User: The target is holo-[acyl-carrier-protein] synthase from unclassified Gammaproteobacteria.

Target sequence: MIYGVGTDICKLSRIESMKSLDAFAEKILSDNEKKIFSSKDETQKIKFLGLQFAAKEAFVKALGTGFKKPMMPNQISVLRNDEGKPIIEFDESIKSFINDLGIKSSHVSLSDDGGYAVAFVILEA

Starting nanobody, numbered sequentially: QVKLQQSGGGLVQPGGSLRLSCAASESLSSKNVMGWYRQAPGNQRELVATIAFGGGTFYADSVKGRFTISRDNAKNTVYLQMNNLEPGDTAVYYCNLFILKREYRYDQYWGQGTQVTVSS

In silico complex, binder last:
């Protein structure tokens, strides 16, 4: 049963124009995402931040809330499984919150083109 | 399997300095990030600092300006210079090796842990 659906579009020039990409990364990226980010060149950093930000915005839209206590953007990771498929992982600190909402699985799809990053998230109960 | 050997640590007075080292057992591809986590009793393990093969770094807010991470890629070794130590820095420090694979997959490896104690 579908719990919710969310989508978000992020203009990469908005990310590029920020005073500090590292400060933005600190706010929105999980520990493992920060390690991926730090291994990228400047052009790839902008795209990565756009994709991860769009995915996290799409996630909270599918949830039906904004990011607020106990859930913050850096407690969610958008990574790949062994088959290379995009997945959402939850920090240990919010797993019970997600389970209490009755969410049994999550799905994410990402794309970027023409200076935009887009993400779609489906949550199932 | 990559092994991480840590050295350094110990007991120091507030305001003092320590240097931690961590060496990987084998040569690493350029797609790696080395770093340090710490865990105080009763707390979750927290990220302290990371350094990518190309030199990009992150620091936890609590250590910015006091700690400096560096690496010697030829020796597969990461260092943490810890200055102006405070009692709140007391923890077991763990070396972390993060190896990025294709499409954001990764492997992680951990050192054995090194106690750092800042007596007040």
């Amino acid at each position: 049963m579908i719990y919710g659906v969310g989508t978000d579009i992020c203009k990469l020039s908005r990310i590029e124009s920020m005073k500090s990409l590292d400060a933005f990364a600190e706010k929105i990226l999980s520990d493992n995402e920060k390690k991926i980010f730090s291994s990228k060149d400047e052009t790839q950093k902008i795209k990565f931040l756009g994709l991860q930000f769009a995915a996290k915005e799409a996630f909270v839209k599918a949830l039906g809330t904004g990011f607020k206590k106990p859930m913050m953007p850096n407690q969610i990771s958008v990574l790949r499984n062994d088959e290379g498929k995009p997945i959402i992982e939850f920090d240990e600190s919010i797993k019970s919150f997600i389970n209490d909402l009755g969410i049994k699985s999550s799905h994410v799809s990402l794309s970027d083109d023409g200076g935009y990053a887009v993400a779609f998230v489906i949550l199932e109960a | 399997q990559v092994k991480l050997q840590q050295s350094g640590g110990g007991l120091v007075q507030p305001g003092g300095s320590l240097r931690l080292s961590c060496a990987a057992s084998e040569s690493l591809s350029s797609k790696n990030v080395m770093g340090w986590y710490r865990q105080a009793p009763g707390n979750q393990r927290e990220l302290v600092a990371t350094i990518a093969f190309g030199g990009g770094t992150f620091y936890a807010d609590s250590v910015k300006g006091r700690f400096t991470i560096s690496r010697d890629n030829a020796k597969n070794t990461v260092y943490l210079q810890m200055n102006n130590l405070e009692p709140g820095d007391t923890a077991v420090y763990y070396c972390n090796l993060f190896i990025l694979k294709r499409e954001y997959r990764y492997d992680q490896y951990w050192g054995q842990g090194t106690q750092v104690t800042v007596s007040s």

Model: All structures and changes in binding discussed here are computational predictions, with no measurement to confirm them.

User: What does Y104D, in the binder's CDR3, do in the first trial?

Model: Predicted binding is stronger, and this becomes the current lead. Tyrosine rests against target I36, F48 and R80. Aspartate keeps only I36 of these but forms a salt bridge with target K40, while binder K64 pairs with target E26. The charge pairing plausibly outweighs the lost packing.

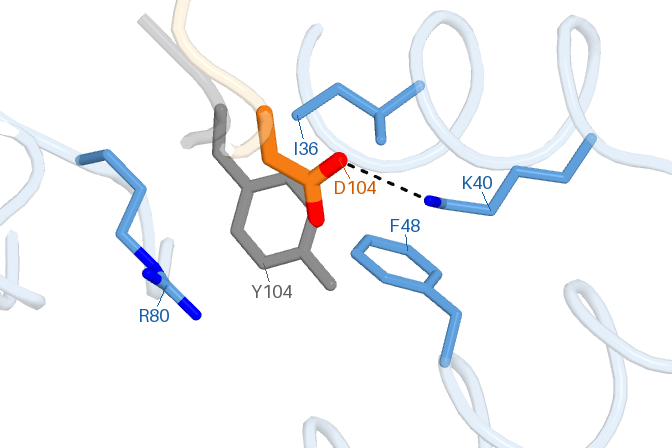
Y104D is shown with the old side chain gray, the new one orange, and target I36, K40, F48 and R80 blue. Each close-up shows one of several predicted models, with close polar atoms joined by dashes; the text follows the consensus of the predictions, so the two can differ.

User: What about E103G/D104L in the same loop?

Model: Computed binding goes down. Position 103 only grazes the target with either residue. Leucine adds contact with target F48, L79 and R80, but the salt bridges to K40 and E26 disappear. Their loss or glycine's flexibility could be responsible.

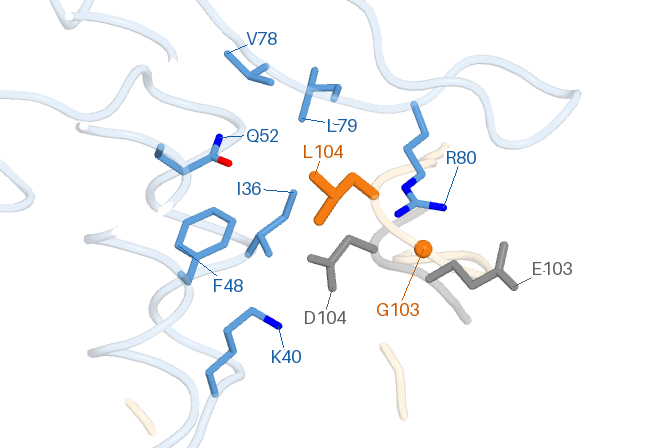
E103G/D104L is shown with target I36, K40, F48, L79 and R80.

User: How does A52L/L100K, spanning CDR2 and CDR3, fare?

Model: Predicted binding is much weaker. L52 reaches target K35 as well as S38, but K100 gives up leucine's contacts with target I36 and S39, and the binder shifts. Losing that hydrophobic support is a likely cause, though neither substitution is tested alone.

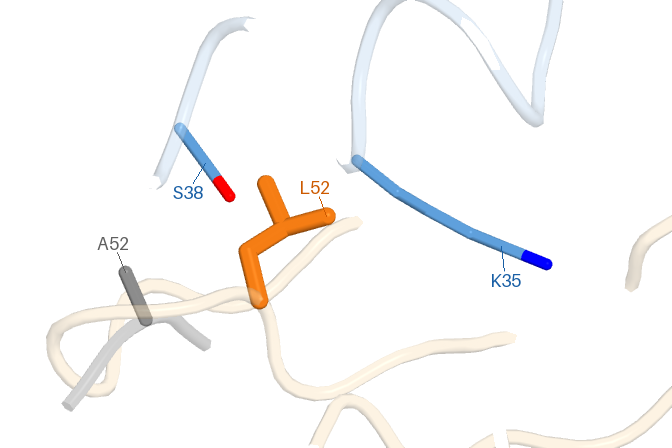
A52L appears beside target K35 and S38.

User: And F58Y/L100P, in those same two loops?

Model: Computed binding drops sharply. Y58 hydrogen-bonds to target E26 and keeps K34, but leaves A25 and F37. Proline loses the contacts with target I36 and S39 and may distort CDR3. This again hints that binder L100 matters.

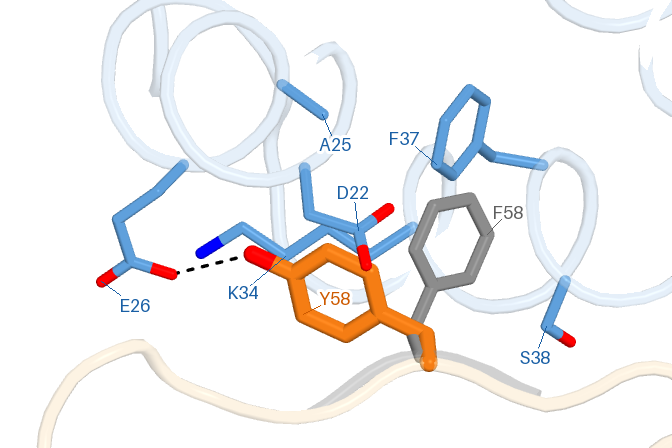
F58Y is shown near target A25, E26, K34 and F37, with the old binder laid onto the new pose.

User: What happens with T50V in CDR2?

Model: It makes predicted binding far weaker. Both side chains lie against target K35, and elsewhere binder Q108 loses its hydrogen bond to target N32. Threonine's hydroxyl may suit the lysine's polar surroundings, but the contacts do not explain so large an effect.

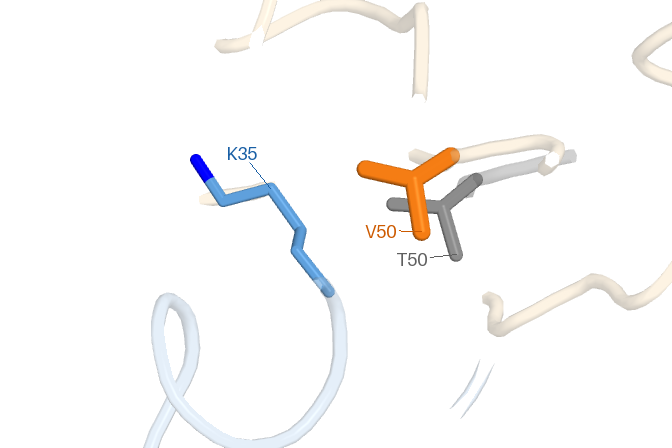
T50V is shown next to target K35.

User: What does S30R/R105A do?

Model: Computed binding goes up, so both join Y104D in the current lead. Position 30, in CDR1, has no stable target contact before or after. A105 gives up arginine's hydrogen bond to the target D82 backbone, while binder K101 gains a salt bridge with D82. That bridge may help, although binder D107 also brings a like charge close. Neither substitution can be credited alone.

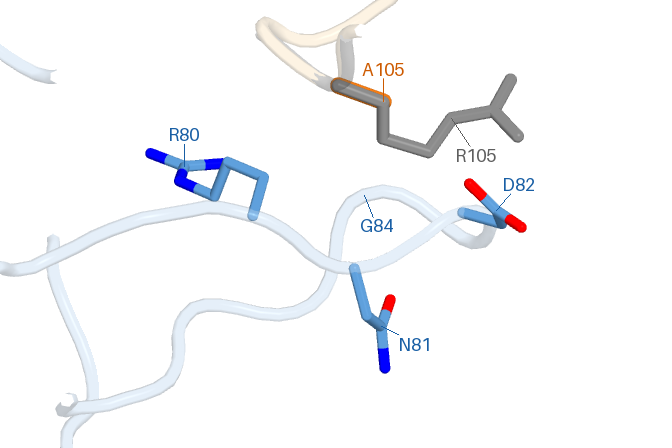
R105A is shown with target R80, N81, D82 and G84.

User: How about V33I/Y59L, in CDR1 and CDR2?

Model: Predicted binding weakens. Isoleucine touches target K35 as valine does, and L59 loses a faint contact with target E26. Binder Y37, A52 and F58 lose packing against target K35, S38 and E26 respectively, suggesting a disturbed fit despite new contacts elsewhere.

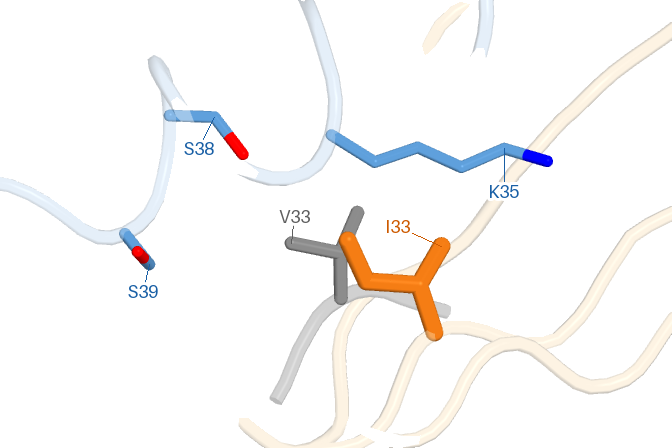
V33I appears with target K35, S38 and S39.

User: What comes of D104L/A105R?

Model: There is a large fall in computed binding. R105 regains its hydrogen bond to the target D82 backbone, and leucine spreads across target I36, F48, L79 and R80. However, the salt bridges to target K40 and D82 both go, and the added packing apparently cannot replace them.

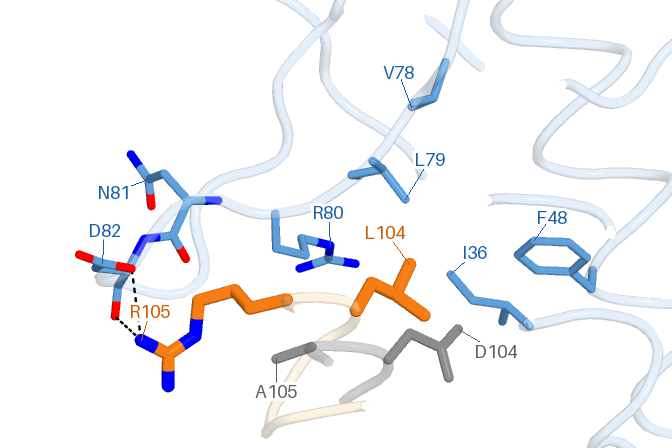
D104L/A105R is shown with target I36, F48, L79, R80 and D82.

User: And D104F/A105V at those positions?

Model: Predicted binding is again much weaker. Phenylalanine meets target F48, L79 and R80, with a backbone hydrogen bond to R80, and valine sits more closely against R80 and D82 than alanine does. The bridges to target K40 and E26 are lost, which fits a preference for charge over bulk at binder position 104.

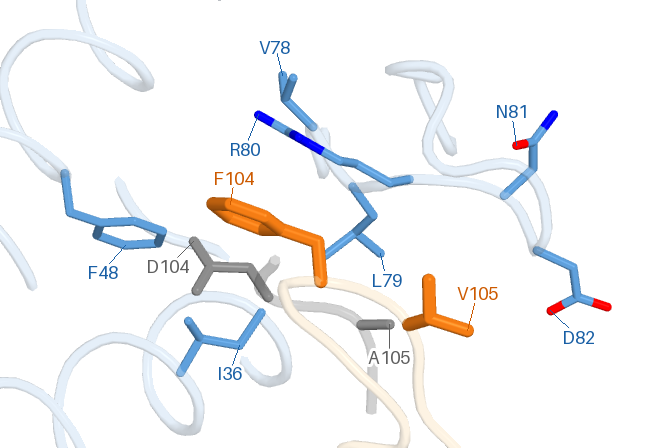
D104F/A105V is shown with target F48, L79, R80 and D82.

User: What does A52Y/A105R give?

Model: Stronger predicted binding, making the current lead S30R/A52Y/Y104D. Tyrosine covers target K35 as well as S38, and neighbouring binder F53 settles onto S38 and S39, although binder F58 loses contacts. R105 recovers its hydrogen bond to the target D82 backbone. Broader coverage of the target helix may contribute, as may the restored arginine.

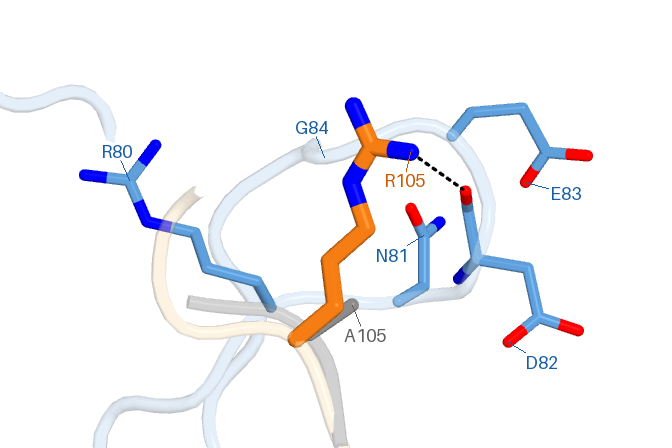
A105R appears with the target stretch from R80 to G84.

User: How does F98M/L100Y in CDR3 turn out?

Model: Computed binding goes down steeply. In the current lead, F98 lies against target N32, K35 and I36, and L100 against I36 and S39. The variant cannot be placed reliably on the target, so disruption of this patch is only an inference.

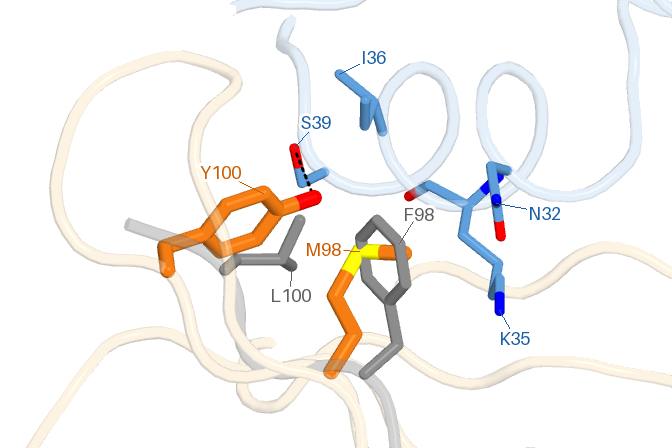
F98M/L100Y is shown with target N32, K35, I36 and S39.

User: What about K101R nearby?

Model: Predicted binding is essentially unchanged, and the current lead stays. Lysine now only brushes target D82, and arginine makes no lasting contact, so exchanging these positive side chains seems to matter little.

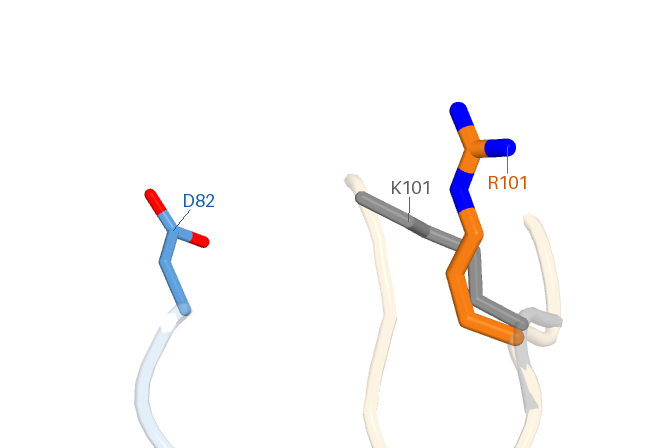
K101R is shown with target D82.

User: What is the effect of Y52N?

Model: Computed binding falls a long way. Asparagine hydrogen-bonds to the target S38 backbone but loses tyrosine's packing against K35 and S38, and binder F53 leaves target S38 and S39. This single substitution suggests that the ring matters both directly and by positioning its neighbour.

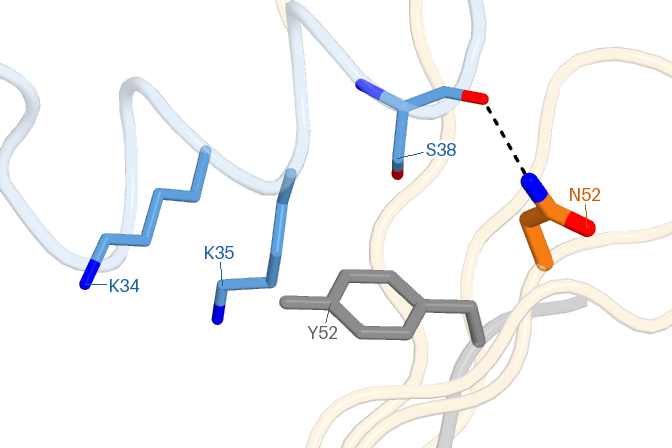
Y52N appears beside target K34, K35 and S38.

User: And Y52A/Q108D?

Model: Predicted binding is far weaker. In CDR3, D108 turns a marginal contact with target K35 into a salt bridge. Alanine, however, no longer reaches K35, and binder F53 again loses target S38 and S39. Either the bridge fails to compensate or D108 carries a cost of its own.

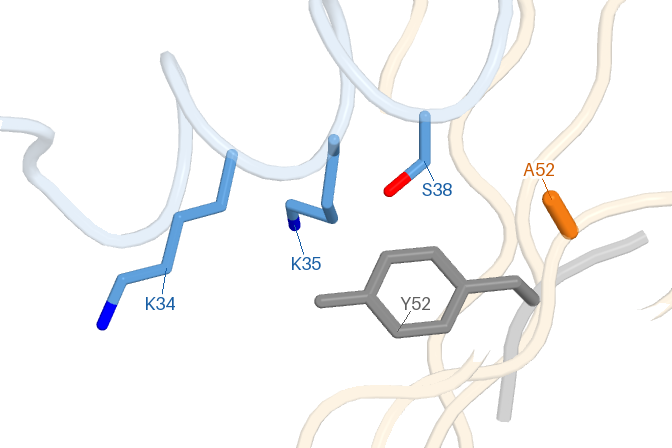
Y52A is shown with target K34, K35 and S38.

User: How does F98W compare?

Model: Computed binding holds about level, so F98 stays. Tryptophan keeps target N32, K35 and I36 and adds L79, while binder F53 loses target S38 and binder L100 loses target S39. The gains and losses may cancel.

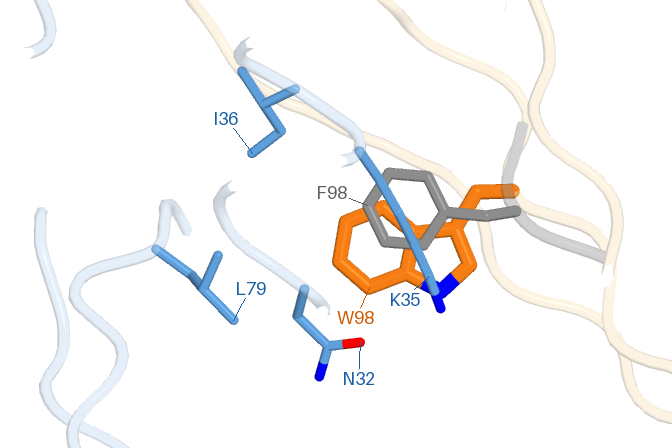
F98W is shown among target N32, K35, I36 and L79.

User: What happens with F98Y/K101E?

Model: Predicted binding weakens greatly. No dependable arrangement of the complex emerges, so new contacts cannot explain why. A hydroxyl might fit poorly where F98 meets target N32, K35 and I36, or glutamate might repel target D82.

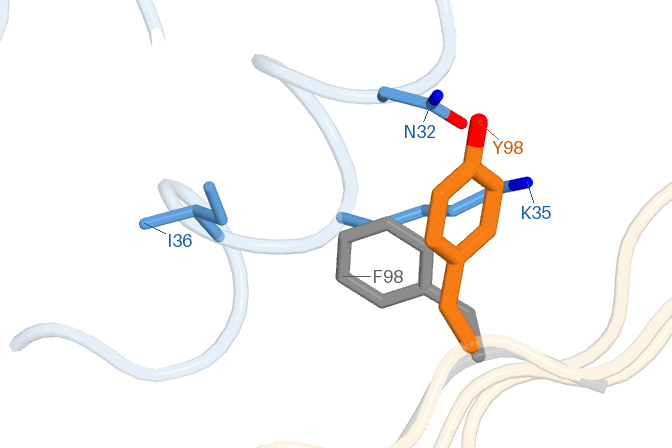
F98Y is shown near target N32, K35 and I36, with the variant laid onto the earlier design's pose.

User: What about Y52A/F53Y in CDR2?

Model: Computed binding goes down. Alanine keeps target S38 but loses K35, and Y53 fails to hold phenylalanine's contacts with S38 and S39. Binder F58 and K64 regain contact with target E26, apparently too little to compensate.

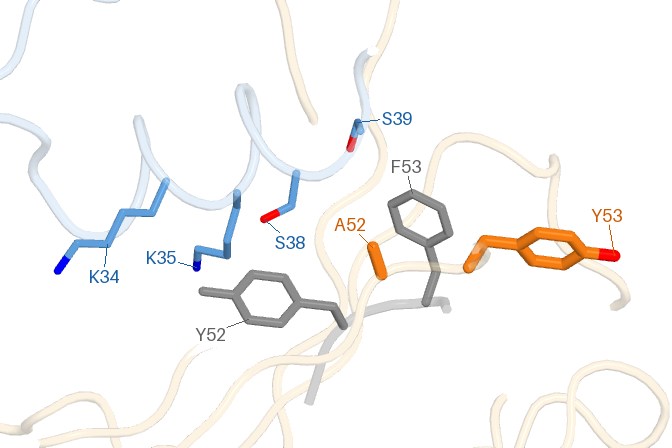
Y52A/F53Y appears with target K34, K35, S38 and S39.

User: Which design is best overall, and what does this target want from a binder?

Model: The best is S30R/A52Y/Y104D, with much stronger predicted binding than the starting nanobody.

Its sequence: QVKLQQSGGGLVQPGGSLRLSCAASESLSRKNVMGWYRQAPGNQRELVATIYFGGGTFYADSVKGRFTISRDNAKNTVYLQMNNLEPGDTAVYYCNLFILKREDRYDQYWGQGTQVTVSS

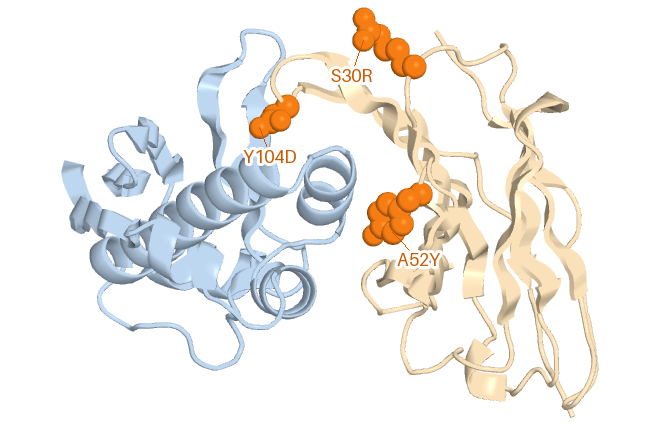
The whole complex is shown with the target pale blue, the binder pale orange and the S30R/A52Y/Y104D side chains as orange spheres.

The predictions favor a binder that closely surrounds the target helix from D31 to S39, especially K35. Binder Y37 and N96 hydrogen-bond to that lysine, while V33, Y52 and F98 lie against it. They favor aromatic rings at binder positions 52 and 53, phenylalanine or tryptophan at 98, threonine over valine at 50, and probably leucine at 100. Beyond the helix, they favor aspartate at 104 to pair with target K40. Binder R105 reaches the target D82 backbone, though alanine there also appears in an improved design, and R30 has no evident interface role.

The changes to avoid, by these predictions, are shrinking Y52, replacing D104 with a hydrophobic residue, and putting lysine, proline or tyrosine at 100, although the last two warnings rest on paired substitutions. An added hydrogen bond or salt bridge does not reliably raise computed binding when packing against the helix is lost.